Interviewer: The target is a bacterial C_GCAxxG_C_C family protein: MTDRVQTAVALRGEKGYNCAQAVLAAYADLFGLDEPTALKIAEGFGTGMGGMGETCGALTAAYMLVGLMNATGSPDKAVRADTYKKVRELTRAFKNETGATLCRELKGEGGRPVVPCPVCIATAARLFEETMNRAGKAAKIKSID

The starting antibody Fv, numbered sequentially along its heavy (HC) and light (LC) chains, is: VH: QVQLQQPGTDLVKPGASVKLSCKASGYTFKVQDIHWVKQRPGQGLEWIGNIDLRYGIKNQNEKFKNKATLTVDKSSSTAYMHLSSLTSEDSAVYYCAIQRRGLAYWGQGTTLTVSS VL: DIVMTQSQKFMSTSVGDRVSVTCKASQNIKKNVAWYQQKPGQSPKALIYSASKRYSGVPDRFTGSGSGTDFTLTISDVQSEDLTEYFCEQDYDKTSTFGGGTKLEIK

Here is the predicted structure of the unmutated complex.
Amino acid sequence: MTDRVQTAVALRGEKGYNCAQAVLAAYADLFGLDEPTALKIAEGFGTGMGGMGETCGALTAAYMLVGLMNATGSPDKAVRADTYKKVRELTRAFKNETGATLCRELKGEGGRPVVPCPVCIATAARLFEETMNRAGKAAKIKSID
Amino acid sequence: QVQLQQPGTDLVKPGASVKLSCKASGYTFKVQDIHWVKQRPGQGLEWIGNIDLRYGIKNQNEKFKNKATLTVDKSSSTAYMHLSSLTSEDSAVYYCAIQRRGLAYWGQGTTLTVSS
Amino acid sequence: DIVMTQSQKFMSTSVGDRVSVTCKASQNIKKNVAWYQQKPGQSPKALIYSASKRYSGVPDRFTGSGSGTDFTLTISDVQSEDLTEYFCEQDYDKTSTFGGGTKLEIK
């Protein structure tokens, strides 16, 4: 695991962040997003979007990070198409590795989850890093450290 | 077909250590949770712990915290369990199993004999 | 510390009978129980997950039931190959606990 992937896992386990908060906060500084604001933005995505068991919060945080990395802050059809492509590729990879995208399927019927939250966090974070590296953003990560 | 390959036997002396292996093959998801289970001769099943093959994230039965150390080699899809300070109480069959819902796929087990 | 209790170590039955193996949890674990069959000299084989759902390839004569603290594996029309040992397992929390096992024997 990379240092930031380990940070994301630790934020969930040690600071009580939900899965979305853990992933977003672990990378927020790379994009000029302060941690309190990251926590507010991601708050509602925990436990599959407000506890509804929908899309995994770790995965939706990875979508937010793809947007922060790729979008310009103004509507642009070509940039949006590229952003959506990256999101689809990341989602397919997540599903291929974990077997699902929905929190209710990853967790299963109460008790011990089918795929534990720390593993979902690590997977989403790693897949975002791989997406960023393919887009030629690796040098920016190292320069911030 | 999902398969878990374990060595069949290992014979060790008291006080020694051993590293048991469990190699996953066939189609699995790249994120895979491997469980370790102990069974002494003529006795029931005892859960030792689990570890995921990709990241090494683990949970462990407190009873085994000073006996067993779980690790993975993700490049070879192999889980390892290191057992230390072996005594005759450690003589058992050690299974690995893959969790999907429940422990769906089991290895054939490694029979460990601790004898002087 | 969830204890799974199979109160009967041995049960006698005959081919063609209906038999029920019971398992009691020390606390409410909802439906987080799995059942395993183990023949002598072999690894355990998964039968049931989530208290009542059969794994693919498990014969219909094996049925699981229960929730909360009381769980049952029922074998209808017992076959000779079913005369072996059965374990329940809780998978409710981060840890796992097995019952002590129940051996089905010929009457």
């Amino acid at each position: 695991m990379t240092d930031r992937v380990q940070t994301a896992v630790a934020l969930r386990g040690e600071k009580g962040y939900n899965c979305a908060q853990a992933v977003l906060a672990a990378y927020a500084d790379l994009f000029g997003l302060d941690e309190p604001t990251a926590l507010k933005i991601a708050e509602g995505f925990g436990t599959g979007m407000g506890g509804m068991g929908e899309t995994c919060g770790a995965l939706t945080a990875a979508y937010m990070l793809v947007g922060l990395m790729n979008a310009t802050g103004s509507p642009d059809k070509a940039v949006r198409a590229d952003t959506y492509k990256k999101v689809r590729e990341l989602t397919r990879a997540f599903k291929n590795e974990t077997g699902a995208t929905l929190c209710r399927e990853l967790k299963g019927e109460g008790g011990r989850p089918v795929v534990p939250c720390p593993v979902c966090i690590a997977t989403a974070a790693r897949l975002f890093e791989e997406t960023m590296n393919r887009a030629g953003k690796a040098a920016k990560i190292k320069s911030i450290d | 077909q999902v398969q878990l390959q374990q060595p069949g036997t290992d014979l060790v002396k008291p006080g020694a250590s051993v590293k048991l292996s469990c190699k996953a093959s066939g189609y699995t998801f790249k994120v895979q949770d491997i469980h370790w289970v102990k069974q002494r001769p003529g006795q029931g099943l005892e859960w030792i712990g689990n570890i995921d093959l990709r990241y090494g994230i683990k949970n462990q039965n407190e009873k085994f915290k000073n006996k067993a150390t779980l690790t993975v080699d993700k490049s070879s899809s192999t889980a390892y369990m290191h057992l230390s300070s072996l005594t005759s109480e450690d003589s058992a069959v050690y299974y690995c199993a893959i969790q999907r819902r429940g422990l769906a796929y089991w290895g054939q087990g490694t029979t460990l004999t601790v004898s002087s | 510390d969830i204890v799974m209790t199979q109160s009967q170590k041995f049960m006698s039955t005959s081919v063609g009978d209906r038999v029920s193996v019971t398992c009691k949890a020390s606390q409410n674990i909802k439906k987080n129980v799995a059942w395993y069959q183990q023949k002598p000299g072999q690894s355990p084989k998964a039968l049931i997950y989530s208290a009542s759902k059969r794994y693919s390839g498990v014969p219909d004569r094996f049925t699981g039931s229960g929730s909360g603290t009381d769980f049952t594996l029922t074998i209808s029309d017992v076959q000779s190959e079913d005369l072996t040992e059965y374990f329940c397992e809780q998978d409710y929390d981060k840890t796992s606990t097995f019952g002590g096992g129940t051996k089905l024997e010929i009457k």

Designer: Every structure and binding outcome here is a computed prediction, and none is measured.

Interviewer: HC N50Q replaces an asparagine with no lasting target contact. Is the predicted effect on affinity positive, negative or null?

Designer: Essentially null, so the starting design remains the parent. HC Gln50 grazes target Arg112 and Pro116, and HC Asp33 settles against that proline, apparently adding too little to matter.

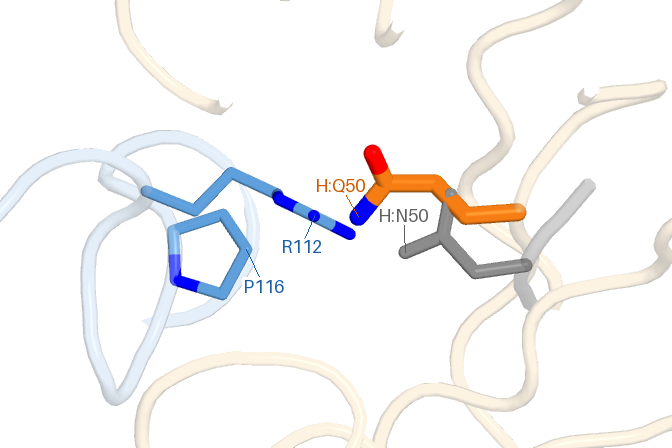
HC N50Q near target Arg112 and Pro116, with the old side chain gray, the new one orange and target residues blue. Each close-up shows one of several predicted models, with close polar atoms joined by dashes; the text counts only contacts that most of the models share.

Interviewer: Take HC V31N/R54D/I57M/R100W. The valine meets target Glu97 and Val119, the arginine Arg126, the isoleucine Pro118 and Val119, and HC Arg100 brushes Val114. Can this be regarded as beneficial for predicted engagement?

Designer: No, it is severely detrimental and is dropped. No reliable binding arrangement emerges, so contacts cannot identify the cause.

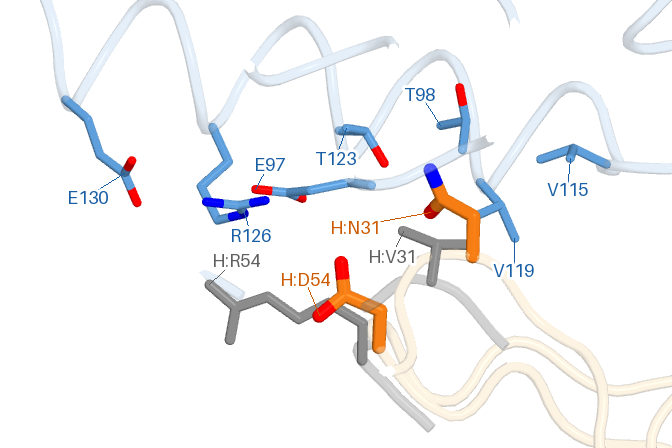
HC V31N/R54D overlaid on the parent's pose, near target Glu97, Val119 and Arg126.

Interviewer: HC R54F alone removes the positive charge beside target Arg126. Does it leave predicted binding unchanged?

Designer: No, it falls sharply, and the parent stays. The antibody has no convincing placement, so relieving that apparent repulsion seems insufficient here.

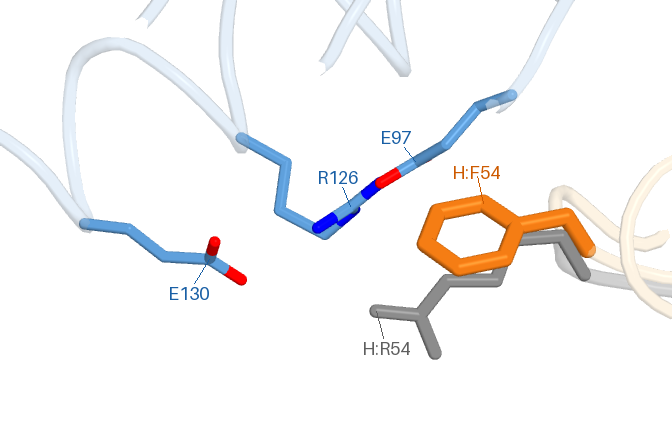
HC R54F overlaid on the parent's pose, near target Glu97, Arg126 and Glu130.

Interviewer: HC D33T replaces an aspartate without a stable target partner. Is the modelled effect positive, negative or null?

Designer: Positive, and this variant becomes the parent. HC Thr33 only skims target Pro116, but target Glu97 gains a backbone hydrogen bond with HC Lys30 and a salt bridge with HC Arg54, while HC Arg101 rests against target Val114. The uncharged threonine may let the surrounding loops sit better.

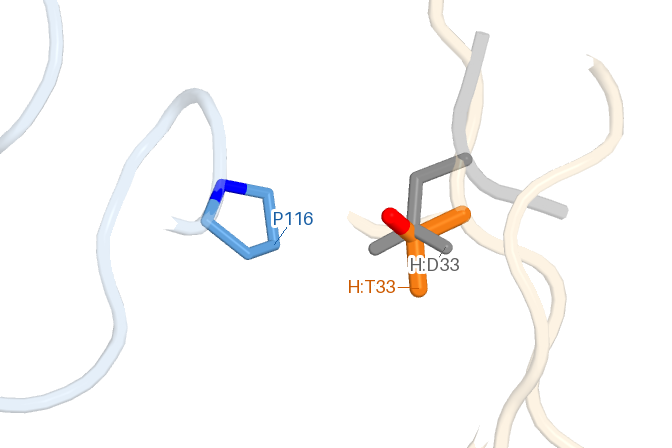
HC D33T beside target Pro116.

Interviewer: Consider HC F29Y/H35D/R54F with LC D91L. The phenylalanine touches target Thr98 and Gly99, the arginine pairs with Glu97 near Arg126, and the histidine and aspartate both meet Arg112. Is this expected to benefit engagement?

Designer: Yes, and it carries forward. HC Asp35 forms a salt bridge with target Arg112, a plausible contributor. HC Tyr29 also reaches target Glu97, whose salt bridge passes to HC Lys30. HC Phe54 lies against target Arg126, and LC Leu91 against Gly111 and Arg112. No substitution can take sole credit, but HC R54F seems to depend on its background.

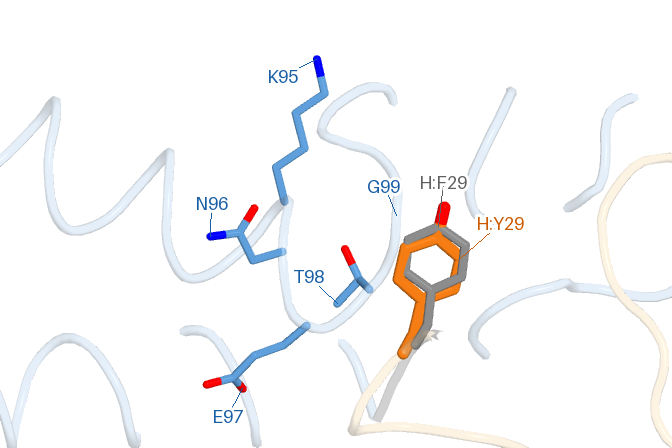
HC F29Y near target Glu97, Thr98 and Gly99.

Interviewer: In HC V31I/D52H with LC K53L, the valine's backbone bonds to target Glu97 amid Thr98, Val115 and Val119. The aspartate also meets Val119, and the lysine grazes Glu109. Is predicted binding unchanged?

Designer: No, it drops steeply, and the parent stands. Larger side chains might crowd target Val119, but without a trustworthy complex that is conjecture.

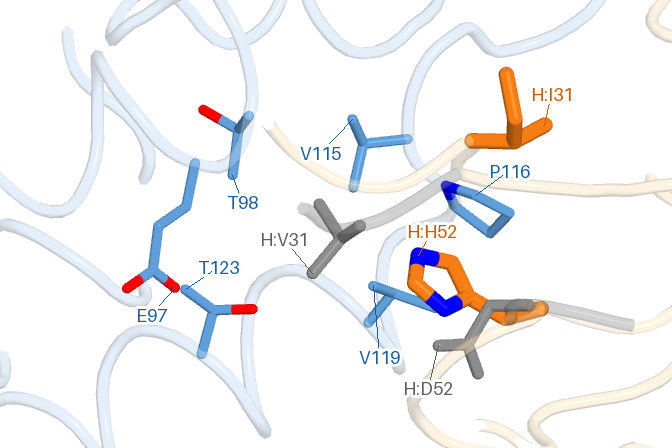
HC V31I/D52H overlaid on the parent's pose, near target Glu97, Val115 and Val119.

Interviewer: HC F54H changes the ring lying against target Arg126. Is the computed effect on affinity positive, negative or null?

Designer: Negative, so phenylalanine stays. Histidine scarcely reaches the arginine, and its smaller, more polar ring probably offers a poorer packing surface in this background.

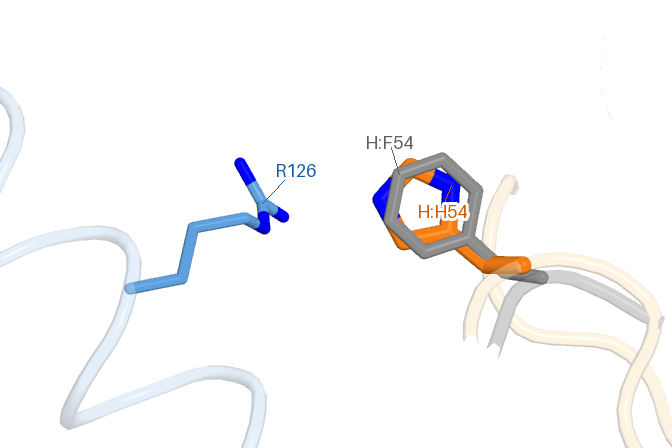
HC F54H beside target Arg126.

Interviewer: What about HC Y29F/Y55F/N59Y/R101G? HC Tyr29 covers target Glu97 through Gly99, and HC Tyr55 hydrogen-bonds to Thr123 and Arg126. The asparagine brushes target Pro116, and the arginine contacts Gly99, Glu105 and Val114. Is a benefit predicted?

Designer: No, it is detrimental and is set aside. Both phenylalanines keep their packing, but HC Phe55 loses the hydrogen bonds. HC Tyr59 and HC Gly101 make only glancing contacts. Losing the HC Tyr55 hydroxyl or the arginine's reach could explain the decline.

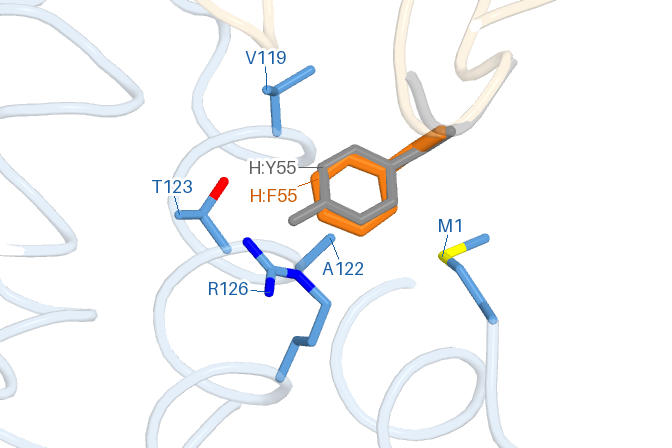
HC Y55F among target Met1, Val119, Ala122, Thr123 and Arg126.

Interviewer: LC S96G removes a side chain just reaching target Arg112. Does modelled binding stay the same?

Designer: No, it goes up, giving a new parent. The glycine has no persistent target contact, while HC Thr33 now rests on target Pro116 and HC Val31 loses Val115. These shifts do not clearly explain the gain, though glycine may let its loop relax.

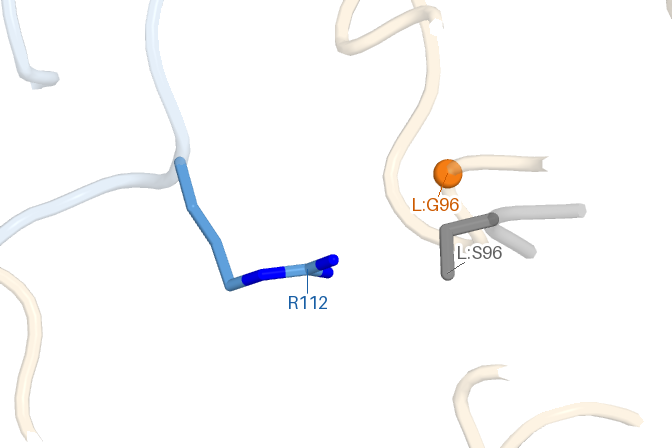
LC S96G near target Arg112.

Interviewer: HC Y55K replaces the tyrosine nestled among target Met1, Val119 and Ala122 and bonded to Thr123 and Arg126. Is the predicted effect positive, negative or null?

Designer: Strongly negative, so tyrosine remains. No dependable complex appears. Lysine probably cannot replace the ring's broad packing, and it would bring positive charge near target Arg126.

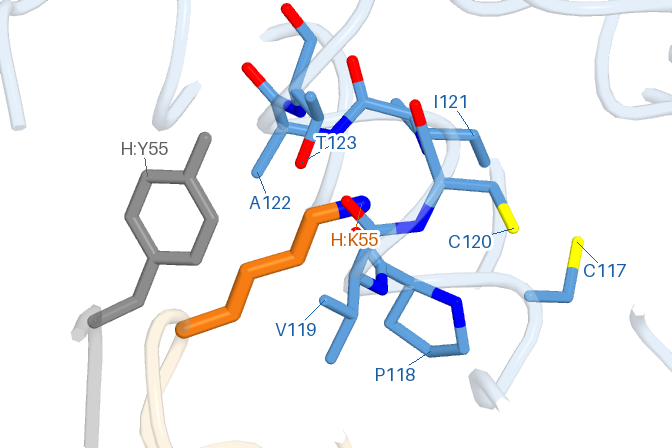
HC Y55K overlaid on the parent's pose, near target Val119, Ala122 and Thr123.

Interviewer: Take HC Y29H/D52L/I57R with LC T95I. The tyrosine covers target Glu97 through Gly99, the aspartate meets Val119, the isoleucine touches Met1, Pro118 and Val119, and the threonine skims Arg112. Can this count as beneficial in the predictions?

Designer: No, it is highly detrimental and is discarded. The binding arrangement becomes uncertain. Arginine on a nonpolar patch is one suspect, but its effect is not isolated.

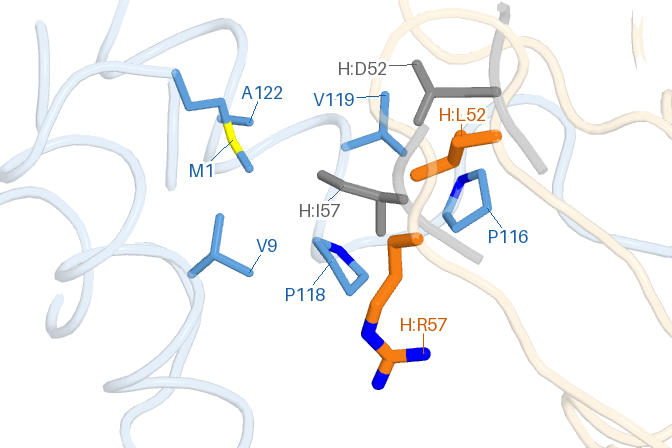
HC D52L/I57R overlaid on the parent's pose, near target Met1, Pro118 and Val119.

Interviewer: HC V31L/D52G/I57F/R101K changes the valine, aspartate and isoleucine around target Val119, plus the arginine paired with Glu105. Is expected binding unchanged?

Designer: No, it falls a long way, and the parent is kept. The antibody sits differently: HC Leu31 meets target Gly99, Glu105 and Val114, while HC Phe57 meets Thr98, Val115, Pro116 and Val119. The glycine and lysine find no stable partners. Reshaping the surface around target Val119 may spoil the original fit.

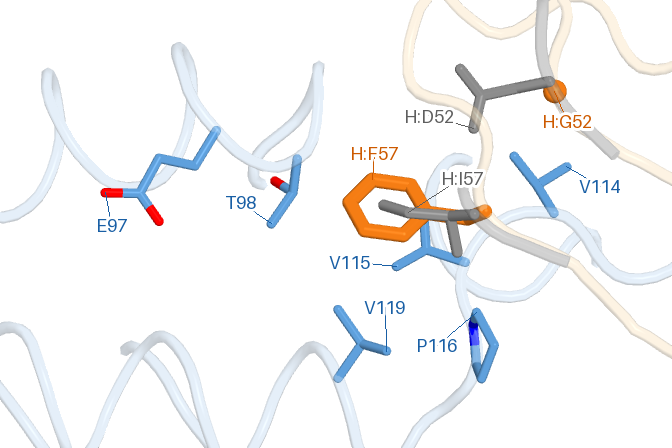
HC D52G/I57F near target Thr98, Val115, Pro116 and Val119, with the parent overlaid on the variant's pose.

Interviewer: HC V31S/Y55W comes with LC K31L/T95Y. The valine and tyrosine flank target Val119, bonding to Glu97 and Thr123 respectively, while the lysine grazes Gly110 and the threonine Arg112. Is the computed effect positive, negative or null?

Designer: Heavily negative, so the parent holds. No placement is reliable enough to show why. Tryptophan may be too bulky, or serine too small and polar.

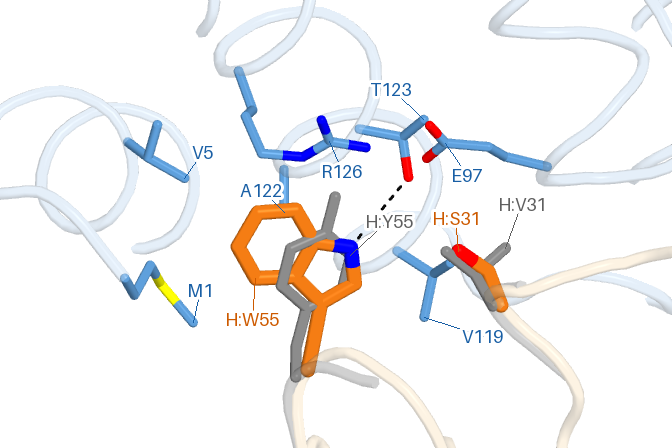
HC V31S/Y55W near target Glu97, Val119, Thr123 and Arg126.

Interviewer: In HC I34L/N50Q with LC D93S, the asparagine brushes target Pro116, and the other residues lack steady target contacts. Is this predicted to help engagement?

Designer: Yes, and it is retained. HC Gln50 lies against target Arg112, LC Ser93 skims Gly111 and Arg112, and HC Leu34 has no lasting target contact. Hydrogen bonds appear from HC Arg100 to the backbone of target Thr98, and between the backbones of LC Tyr92 and target Gly111. Since HC N50Q alone is about neutral in the starting design, the gain probably involves its companions or the changed background.

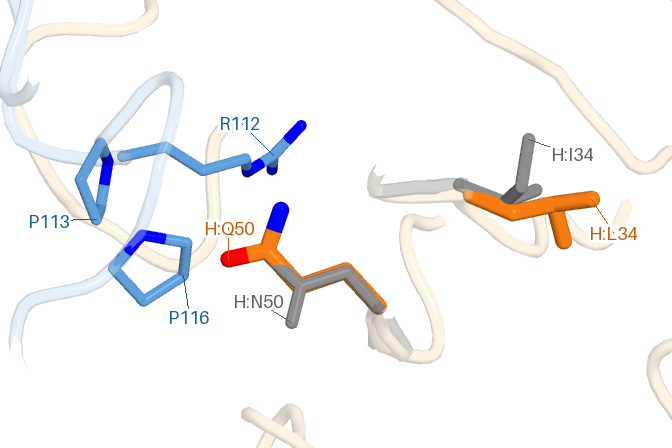
HC I34L/N50Q near target Arg112, Pro113 and Pro116.

Interviewer: Which design is best overall?

Designer: That variant, with predicted binding far better than at the start. It carries HC F29Y/D33T/I34L/H35D/N50Q/R54F and LC D91L/D93S/S96G: VH: QVQLQQPGTDLVKPGASVKLSCKASGYTYKVQTLDWVKQRPGQGLEWIGQIDLFYGIKNQNEKFKNKATLTVDKSSSTAYMHLSSLTSEDSAVYYCAIQRRGLAYWGQGTTLTVSS VL: DIVMTQSQKFMSTSVGDRVSVTCKASQNIKKNVAWYQQKPGQSPKALIYSASKRYSGVPDRFTGSGSGTDFTLTISDVQSEDLTEYFCEQLYSKTGTFGGGTKLEIK

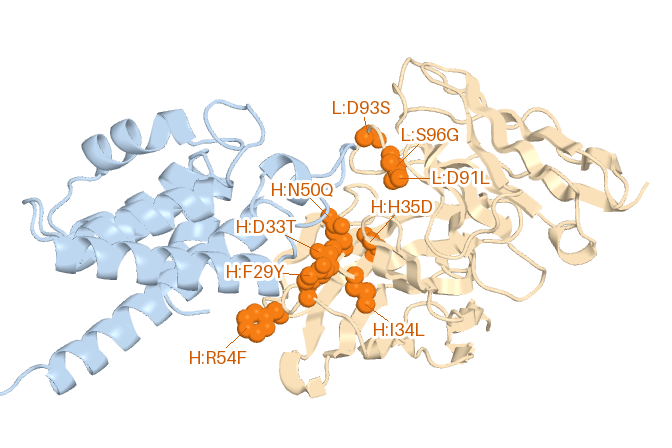
The whole final complex, with the target pale blue, the binder pale orange and side chains differing from the start as orange spheres.

Interviewer: What does this target want from a binder?

Designer: On the target's helical face from Pro118 to Arg126, the predictions favor HC Tyr55 for both packing and hydrogen bonding, with HC Val31, HC Asp52 and HC Ile57 fitted around target Val119. Beside target Arg126, HC Phe54 outperforms histidine, though it fares badly alone in the starting design.

Around target Glu97, they favor aromatic HC Tyr29, positive HC Lys30 and backbone hydrogen bonds. HC Arg101 and LC Lys53 supply positive partners for target Glu105 and Glu109. The target's loop at Gly111 and Arg112 is held by the backbone of the third LC binding loop and by packing from HC Trp47 and HC Gln50, with no steady HC Asp35 salt bridge in the final complex. Nearby, uncharged HC Thr33 and tiny LC Gly96 each help.

The predictions argue against lysine at HC position 55. More tentatively, since those substitutions come in groups, they discourage removing that tyrosine's hydroxyl or changing the size or charge of the side chains surrounding target Val119.